Q: Which surface of the target does this binder cover?

A: A patch where one helix, a strand near the start of the chain and nearby loops meet. It mixes greasy side chains with charged ones, so a binder needs both packing and polar contacts. The target is an N-acetyltransferase domain-containing protein from Bacillales, and the binder is a nanobody. Everything said here about binding, structures included, is computed; none of it has been measured in a laboratory.

Q: Here are the two starting sequences, each numbered sequentially along its chain.
Target: MEYHFVTKLSESQIEQLEKMFQVEWWTKGREFGDIKMMIENSDTIIGCCDPSNNELIGFTRVLTDYVYKAFIFDVIVKEPYRGKNLGRVLIDFVLETPSLQKVKHFELYCLPEMVSFYKKWDFSEELGELTFMRKVRK
Starting nanobody: QVQLVEYGGGSVQAGGYLRLSCVASGSTSGIVYMGWYRQAPGKERELVASILQDGSTDYADSVKGRFTISRDNAKNTVYLQMNSLKPEDTAVYYCAAFSVSSDSRTYWGQGTQVTVSS

Structure prediction before any mutation:
Amino acid sequence: MEYHFVTKLSESQIEQLEKMFQVEWWTKGREFGDIKMMIENSDTIIGCCDPSNNELIGFTRVLTDYVYKAFIFDVIVKEPYRGKNLGRVLIDFVLETPSLQKVKHFELYCLPEMVSFYKKWDFSEELGELTFMRKVRK
Amino acid sequence: QVQLVEYGGGSVQAGGYLRLSCVASGSTSGIVYMGWYRQAPGKERELVASILQDGSTDYADSVKGRFTISRDNAKNTVYLQMNSLKPEDTAVYYCAAFSVSSDSRTYWGQGTQVTVSS
Repeated sequence: MEYHFVTKLSESQIEQLEKMFQVEWWTKGREFGDIKMMIENSDTIIGCCDPSNNELIGFTRVLTDYVYKAFIFDVIVKEPYRGKNLGRVLIDFVLETPSLQKVKHFELYCLPEMVSFYKKWDFSEELGELTFMRKVRK
Repeated sequence: QVQLVEYGGGSVQAGGYLRLSCVASGSTSGIVYMGWYRQAPGKERELVASILQDGSTDYADSVKGRFTISRDNAKNTVYLQMNSLKPEDTAVYYCAAFSVSSDSRTYWGQGTQVTVSS
């Protein structure tokens, strides 16, 4: 399949992204205005579109300092396009992005069933002597 | 497979200009972005400029305002217009293309030498 990639989303594509977020439990409830702010404050966004109709079918975003860390967020592929390697292409695109070539660590969260997928790029659950901590604002 | 061939390297005096081109051939329909990297002796290869399918461009700070990347999709060709050249621009310049066909990977040209004398 030939993909069309964008690093900026049209307002229509942001509406499409909003709908894609409602399908996934961990992004469900995100509203259009907050999604716009999220995109504006993401250092890189990658949208994948169906070339026949320019429909948004895949998405991811990166927060980074361009040197030490890049965090990959919201890797989402529209359900009809799953199983077609699009998830792999999105991750390959992030890792091959020119401005990220100095970054020492790429980090992400994933569902337990997705661990084996990300291990293809040597992502690991092992943090050495570090542990993960989260504060939830009440 | 994608093959990349660079043209337009050479020697110029400081303040001069060169135009590099890179022609892509083979399985080019999956190319997502093309760009130029450079490597001076004893230094790491660094991004110079890149251009995405949607026309978005990115430049190294050291070349902003002096270099311009452009493309001709009908010819599968990317250009680097290099103006106001400085001795520190001396390097081997490599064309690169990221392709997402059956095999997501970056392809590299053989490189072309650019030498800027003071």

A: On the target, the helix offers Arg88, Val89, Asp92, Phe93 and Glu96. The strand offers His4, Phe5 and Val6, and the loops add Thr7 and Pro98, among others. All three CDRs of the nanobody take part. The starting design is the first parent.

Q: The first design changes serine 29 to glutamate in CDR1 and serine 50 to glycine in CDR2. In the parent, Ser29 only grazes the target's Glu2, while Ser50 packs against its Pro98. What happens?

A: The design ranks lower, so the parent stays. Neither new residue is placed confidently, so their contacts can't be read. Glutamate near the target's Glu2 puts like charges close together, which may contribute, but the two edits aren't separated.

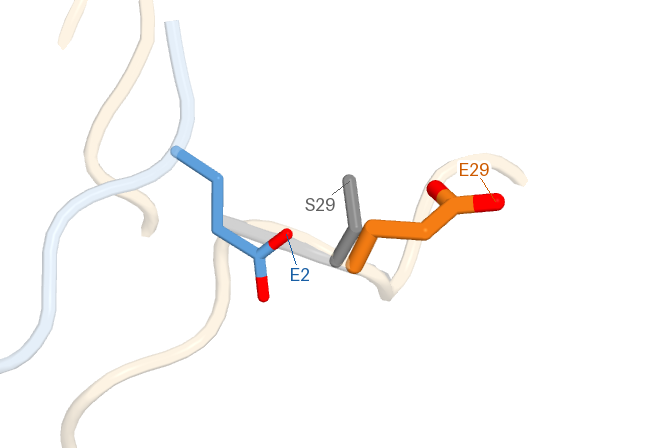
Serine 29 to glutamate near the target's Glu2, with the old side chain gray, the new one orange and the target blue. Only one of the repeated predictions is pictured each time, with dashes for its possible hydrogen bonds; only those that persist from model to model count as bonds in the text.

Q: Now leucine 52 to tyrosine in CDR2, with valine 100 to leucine in CDR3. Leu52 packs on the target's Thr7 and Phe93; Val100 packs on its Phe5 and Val89.

A: It ranks about level with the parent, which is kept. Tyr52 holds both of the old contacts and adds Pro98, while Leu100 packs just where valine did. The contacts don't show why the extra packing brings no gain; one edit could be masking the other.

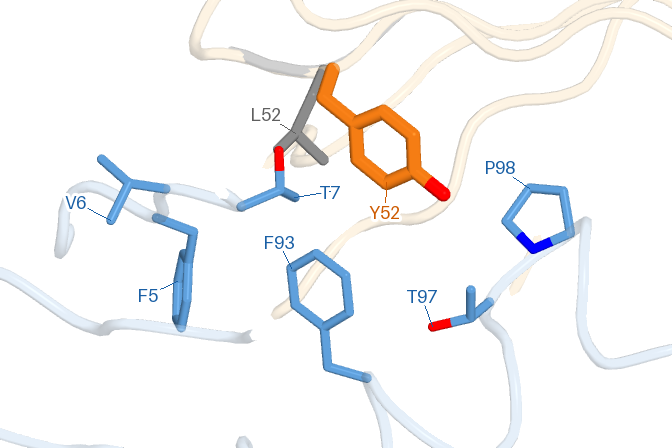
Leucine 52 to tyrosine, with the target's Thr7, Phe93 and Pro98 among the residues drawn.

Q: Next, serine 29 to leucine and serine 104 to alanine. Ser29 has its slight touch on the target's Glu2. Ser104, in CDR3, hydrogen-bonds to the target's Arg88 and Asp92 and packs on Asp92.

A: This design ranks lower and is not carried forward. Both new residues are modelled without confidence. Alanine has no polar side-chain group to replace serine's hydrogen bonds, a plausible cause, though leucine 29 could share the blame.

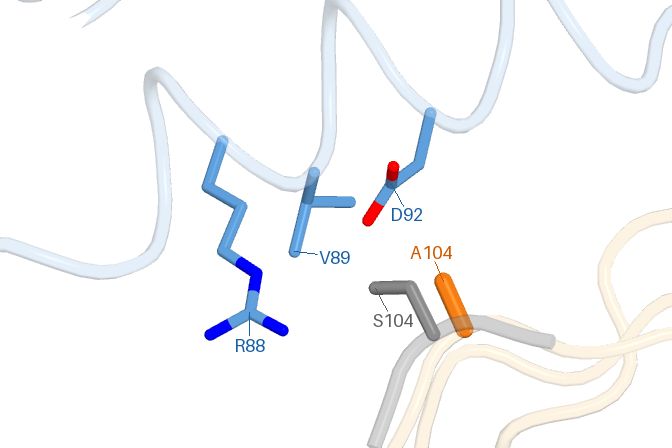
Serine 104 to alanine, facing the target's Arg88, Val89 and Asp92.

Q: What about serine 29 to glutamine together with threonine 106 to leucine? Thr106, in CDR3, hydrogen-bonds to the target's Glu96.

A: Again the design ranks lower, and the parent stands. The positions of both new side chains are uncertain. Leucine can't hydrogen-bond to a charged glutamate through its side chain, which probably hurts, but the pair was only tried together.

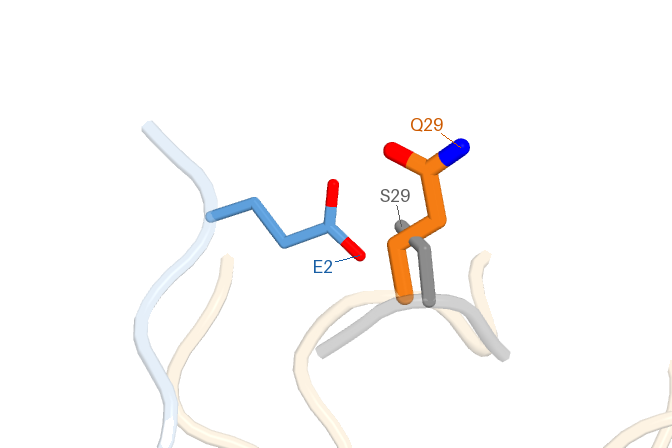
Serine 29 to glutamine, shown with the target's Glu2.

Q: Serine 50 to threonine, alone? Ser50 packs on the target's Pro98.

A: No real change in rank, so the parent remains. Thr50 still packs on Pro98, and elsewhere the nanobody's Leu52 loses its packing on the target's Phe93. Threonine is only slightly larger than serine, which fits so small an effect.

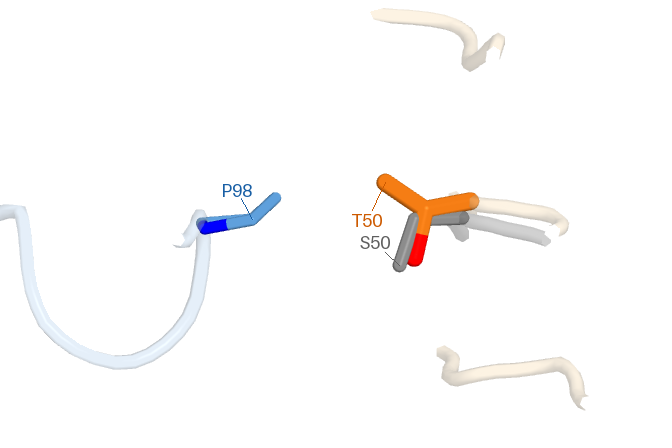
Serine 50 to threonine beside the target's Pro98.

Q: Serine 104 to isoleucine, also alone, at the residue that hydrogen-bonds to the target's Arg88 and Asp92?

A: It ranks lower, and the parent is unchanged. The model doesn't settle on a position for Ile104. A greasy side chain in place of a small polar one, next to two charged residues, is a likely reason.

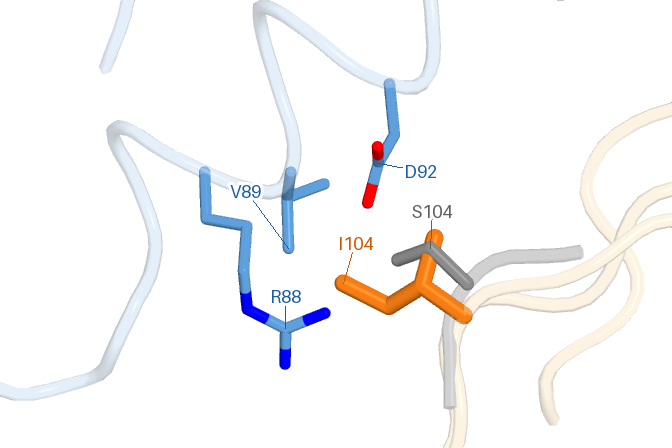
Serine 104 to isoleucine, with the target's Arg88, Val89 and Asp92.

Q: Serine 50 to threonine and leucine 52 to tyrosine in one design? The old residues pack on the target's Pro98, and on its Thr7 and Phe93, respectively.

A: This one ranks far higher and becomes the new parent. Thr50 packs on Pro98, and Tyr52 on Thr7 and Phe93, so the list of contacts is the same as before. Tyrosine's larger aromatic ring may fill the space against Phe93 better. Threonine 50 alone changed little, which points towards tyrosine or the pairing, but tyrosine 52 was never tried by itself.

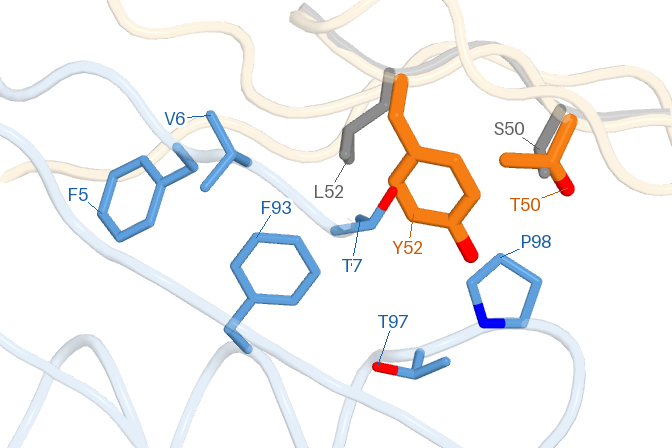
Leucine 52 to tyrosine and serine 50 to threonine, with the target's Thr7, Phe93 and Pro98 among the residues drawn.

Q: On that parent, valine 32 to leucine in CDR1. Val32 packs on the target's Phe5 and Phe93.

A: The rank hardly moves, and the parent is kept. Leu32 packs on the same two phenylalanines. Both side chains are greasy and similar in size, so the spot seems to accept either.

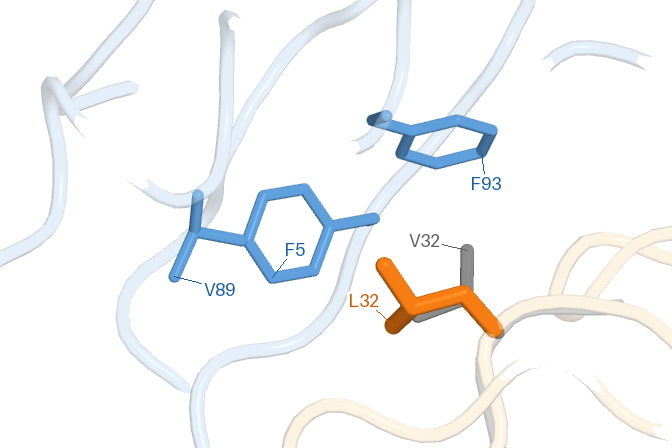
Valine 32 to leucine, with the target's Phe5, Val89 and Phe93.

Q: Threonine 106 to lysine? Threonine hydrogen-bonds to the target's Glu96.

A: The design ranks higher and is the new parent. Oddly, Lys106 is modelled making only slight contact with Glu96, less than threonine did. Attraction between opposite charges could still help, but the contacts alone don't account for the gain.

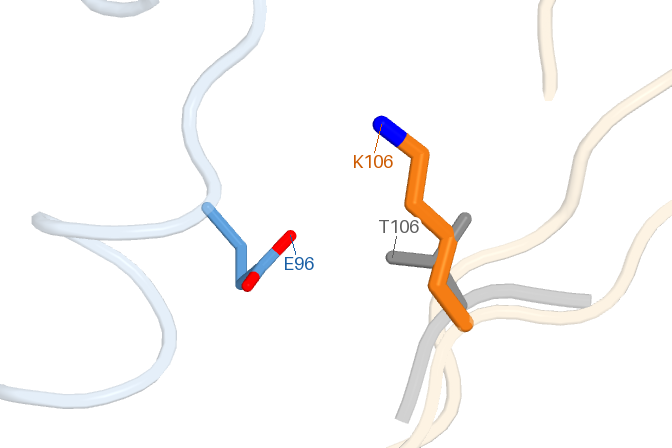
Threonine 106 to lysine, facing the target's Glu96.

Q: Glycine 30 to glutamate in CDR1, with serine 104 to glycine. Gly30 has no steady contact with the target; in this parent Ser104 hydrogen-bonds to and packs on the target's Asp92.

A: It ranks lower, so the parent holds. Glu30 just brushes the target's Met1 and Glu2, and Gly104 keeps only a trace of contact with Asp92. Glycine has no side chain to make serine's hydrogen bond, a probable factor, though glutamate 30 may add to the loss.

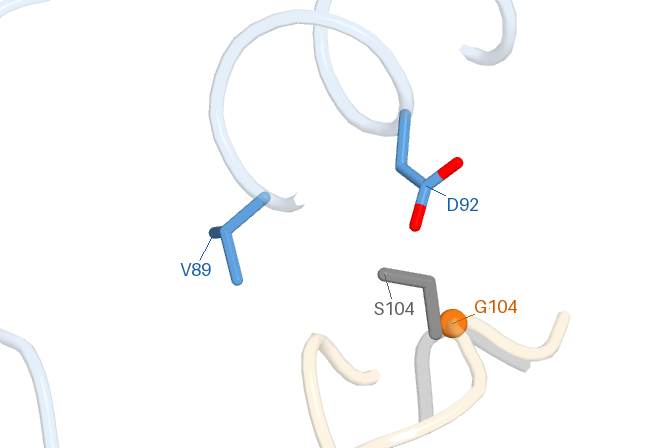
Serine 104 to glycine, with the target's Val89 and Asp92.

Q: Tyrosine 33 to threonine in CDR1, and tyrosine 52 back to leucine. Tyr33's side chain hydrogen-bonds to the backbone of the target's Glu96, and it packs on Glu96 and Pro98. Tyr52 packs on Thr7 and Phe93.

A: This design ranks far lower and is dropped. Neither replacement is placed with confidence. Two aromatic rings go at once, so lost packing is the likely cause, but the design can't say how much each one matters.

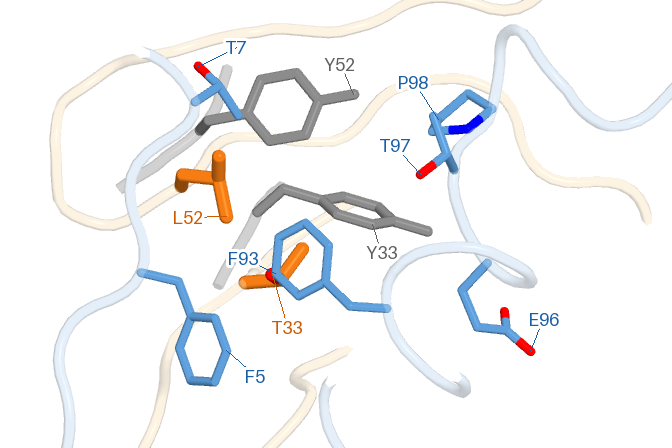
Tyrosine 52 to leucine and tyrosine 33 to threonine, with the target's Thr7, Phe93, Glu96 and Pro98 among the residues drawn.

Q: Serine 104 to threonine? It keeps a hydroxyl group where serine bonds to and packs on the target's Asp92.

A: It ranks lower, and the parent stays. Yet Thr104 hydrogen-bonds to both Arg88 and Asp92 and still packs on Asp92, while the nanobody's Ser29 gains a hydrogen bond to the target's Glu2. The contacts look at least as good, so they don't explain the drop.

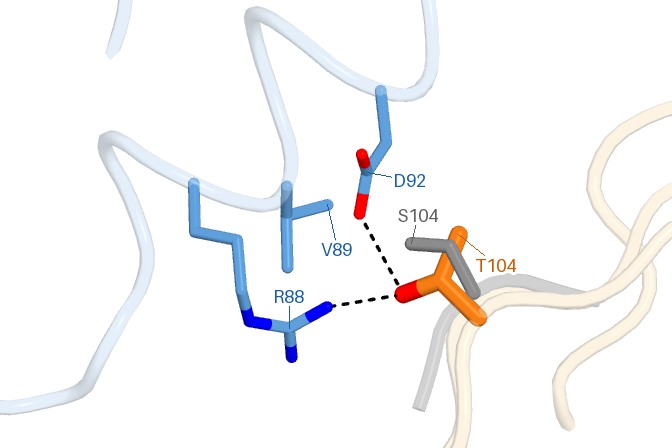
Serine 104 to threonine, with the target's Arg88, Val89 and Asp92.

Q: Tyrosine 33 to tryptophan, where tyrosine bonds to the backbone of the target's Glu96 and packs on Glu96 and Pro98?

A: The design ranks higher and becomes the parent. Trp33 keeps the hydrogen bond to the Glu96 backbone and the packing on Pro98, and trades packing on Glu96 for packing on Phe93. The nanobody's Lys106 now forms a salt bridge with Glu96 as well. Tryptophan's larger aromatic surface against Phe93 probably helps.

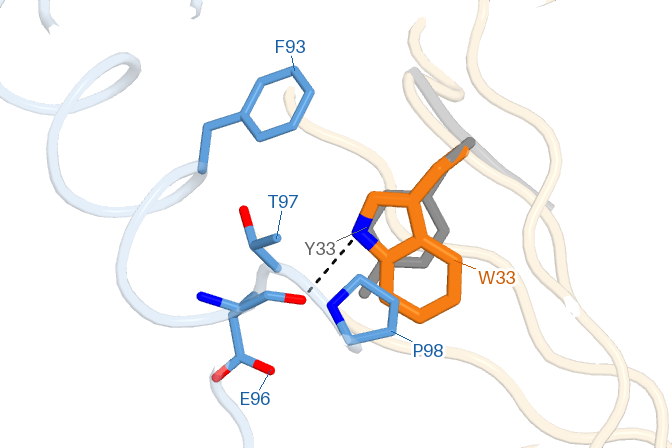
Tyrosine 33 to tryptophan, with the target's Phe93, Glu96, Thr97 and Pro98.

Q: Phenylalanine 98 to serine in CDR3? Phe98 packs on the target's Asp92 and Glu96.

A: It ranks far lower, and the parent is kept. Ser98 scarcely reaches Glu96, and the Lys106 salt bridge disappears. Some contacts are gained: the nanobody's Tyr37 hydrogen-bonds to the target's Gln101, and Val100 packs on Asp92 and Phe93. They don't make up for the loss, probably because serine is too small to replace the phenylalanine ring.

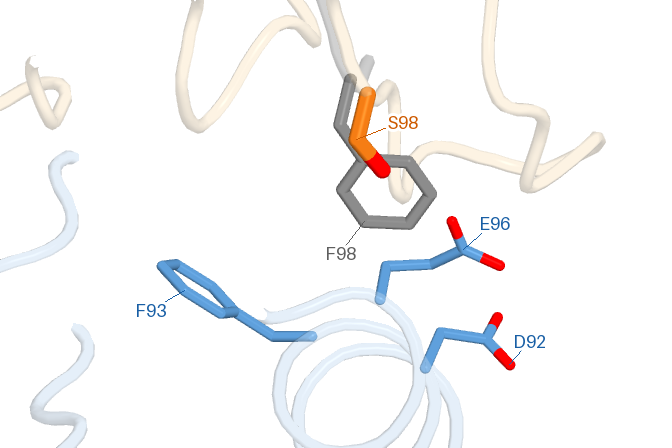
Phenylalanine 98 to serine, with the target's Asp92, Phe93 and Glu96.

Q: Tyrosine 52 to leucine with glutamine 53 to leucine, both in CDR2. Tyr52 packs on the target's Thr7 and Phe93, and Gln53's side chain hydrogen-bonds to the backbone of its Phe5.

A: The design ranks far lower, and the parent is unchanged. Leu52 makes only faint contact with Thr7 and Pro98. Leu53 packs on Phe5 but can't make glutamine's hydrogen bond, and the nanobody's Asp54 stops packing on Val6. Losing an aromatic ring and a polar group together likely costs binding in the model, in shares that can't be told apart.

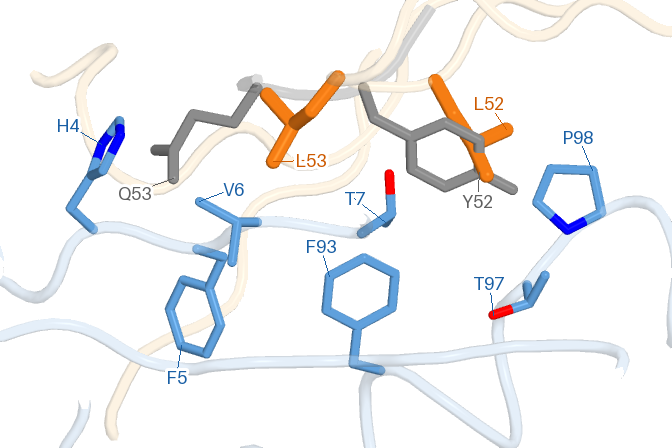
Tyrosine 52 to leucine and glutamine 53 to leucine, with the target's Phe5, Val6, Thr7 and Phe93 among the residues drawn.

Q: Which design stands as the best overall?

A: The parent carrying tryptophan 33, threonine 50, tyrosine 52 and lysine 106. It ranks far higher than the starting design, and its interface is modelled with confidence.
Best design: QVQLVEYGGGSVQAGGYLRLSCVASGSTSGIVWMGWYRQAPGKERELVATIYQDGSTDYADSVKGRFTISRDNAKNTVYLQMNSLKPEDTAVYYCAAFSVSSDSRKYWGQGTQVTVSS

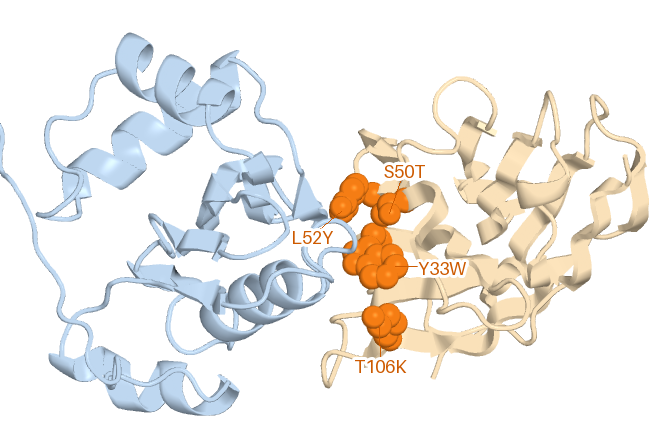
The whole complex, with the target pale blue, the nanobody pale orange and the side chains that differ from the start as orange spheres.

Q: So what does this target want from a binder?

A: The predictions favor aromatic side chains around the target's Phe93 and Pro98. At position 33, tryptophan ranks above tyrosine. At 52, tyrosine is favored over leucine, though always in designs with a second edit. Phenylalanine 98 should stay large and aromatic, since serine there is costly.

Smaller greasy residues suit the area around the target's Phe5: valine or leucine serves at 32, and valine 100 has shown no need to change. Position 50 tolerates threonine.

Near the target's acidic Asp92 and Glu96, polarity and charge matter. Lysine is the favored choice at 106, where leucine came with a lower rank in a paired design. Serine 104 is best left alone: alanine, glycine, isoleucine and even threonine all rank lower, the first two alongside other edits. Keeping glutamine 53 also looks wise, for its hydrogen bond to the Phe5 backbone.

What to avoid is trimming the aromatic residues or putting greasy ones where the target is charged. Changes at serine 29 never came with a gain, but each was paired with another edit, so that caution is weaker.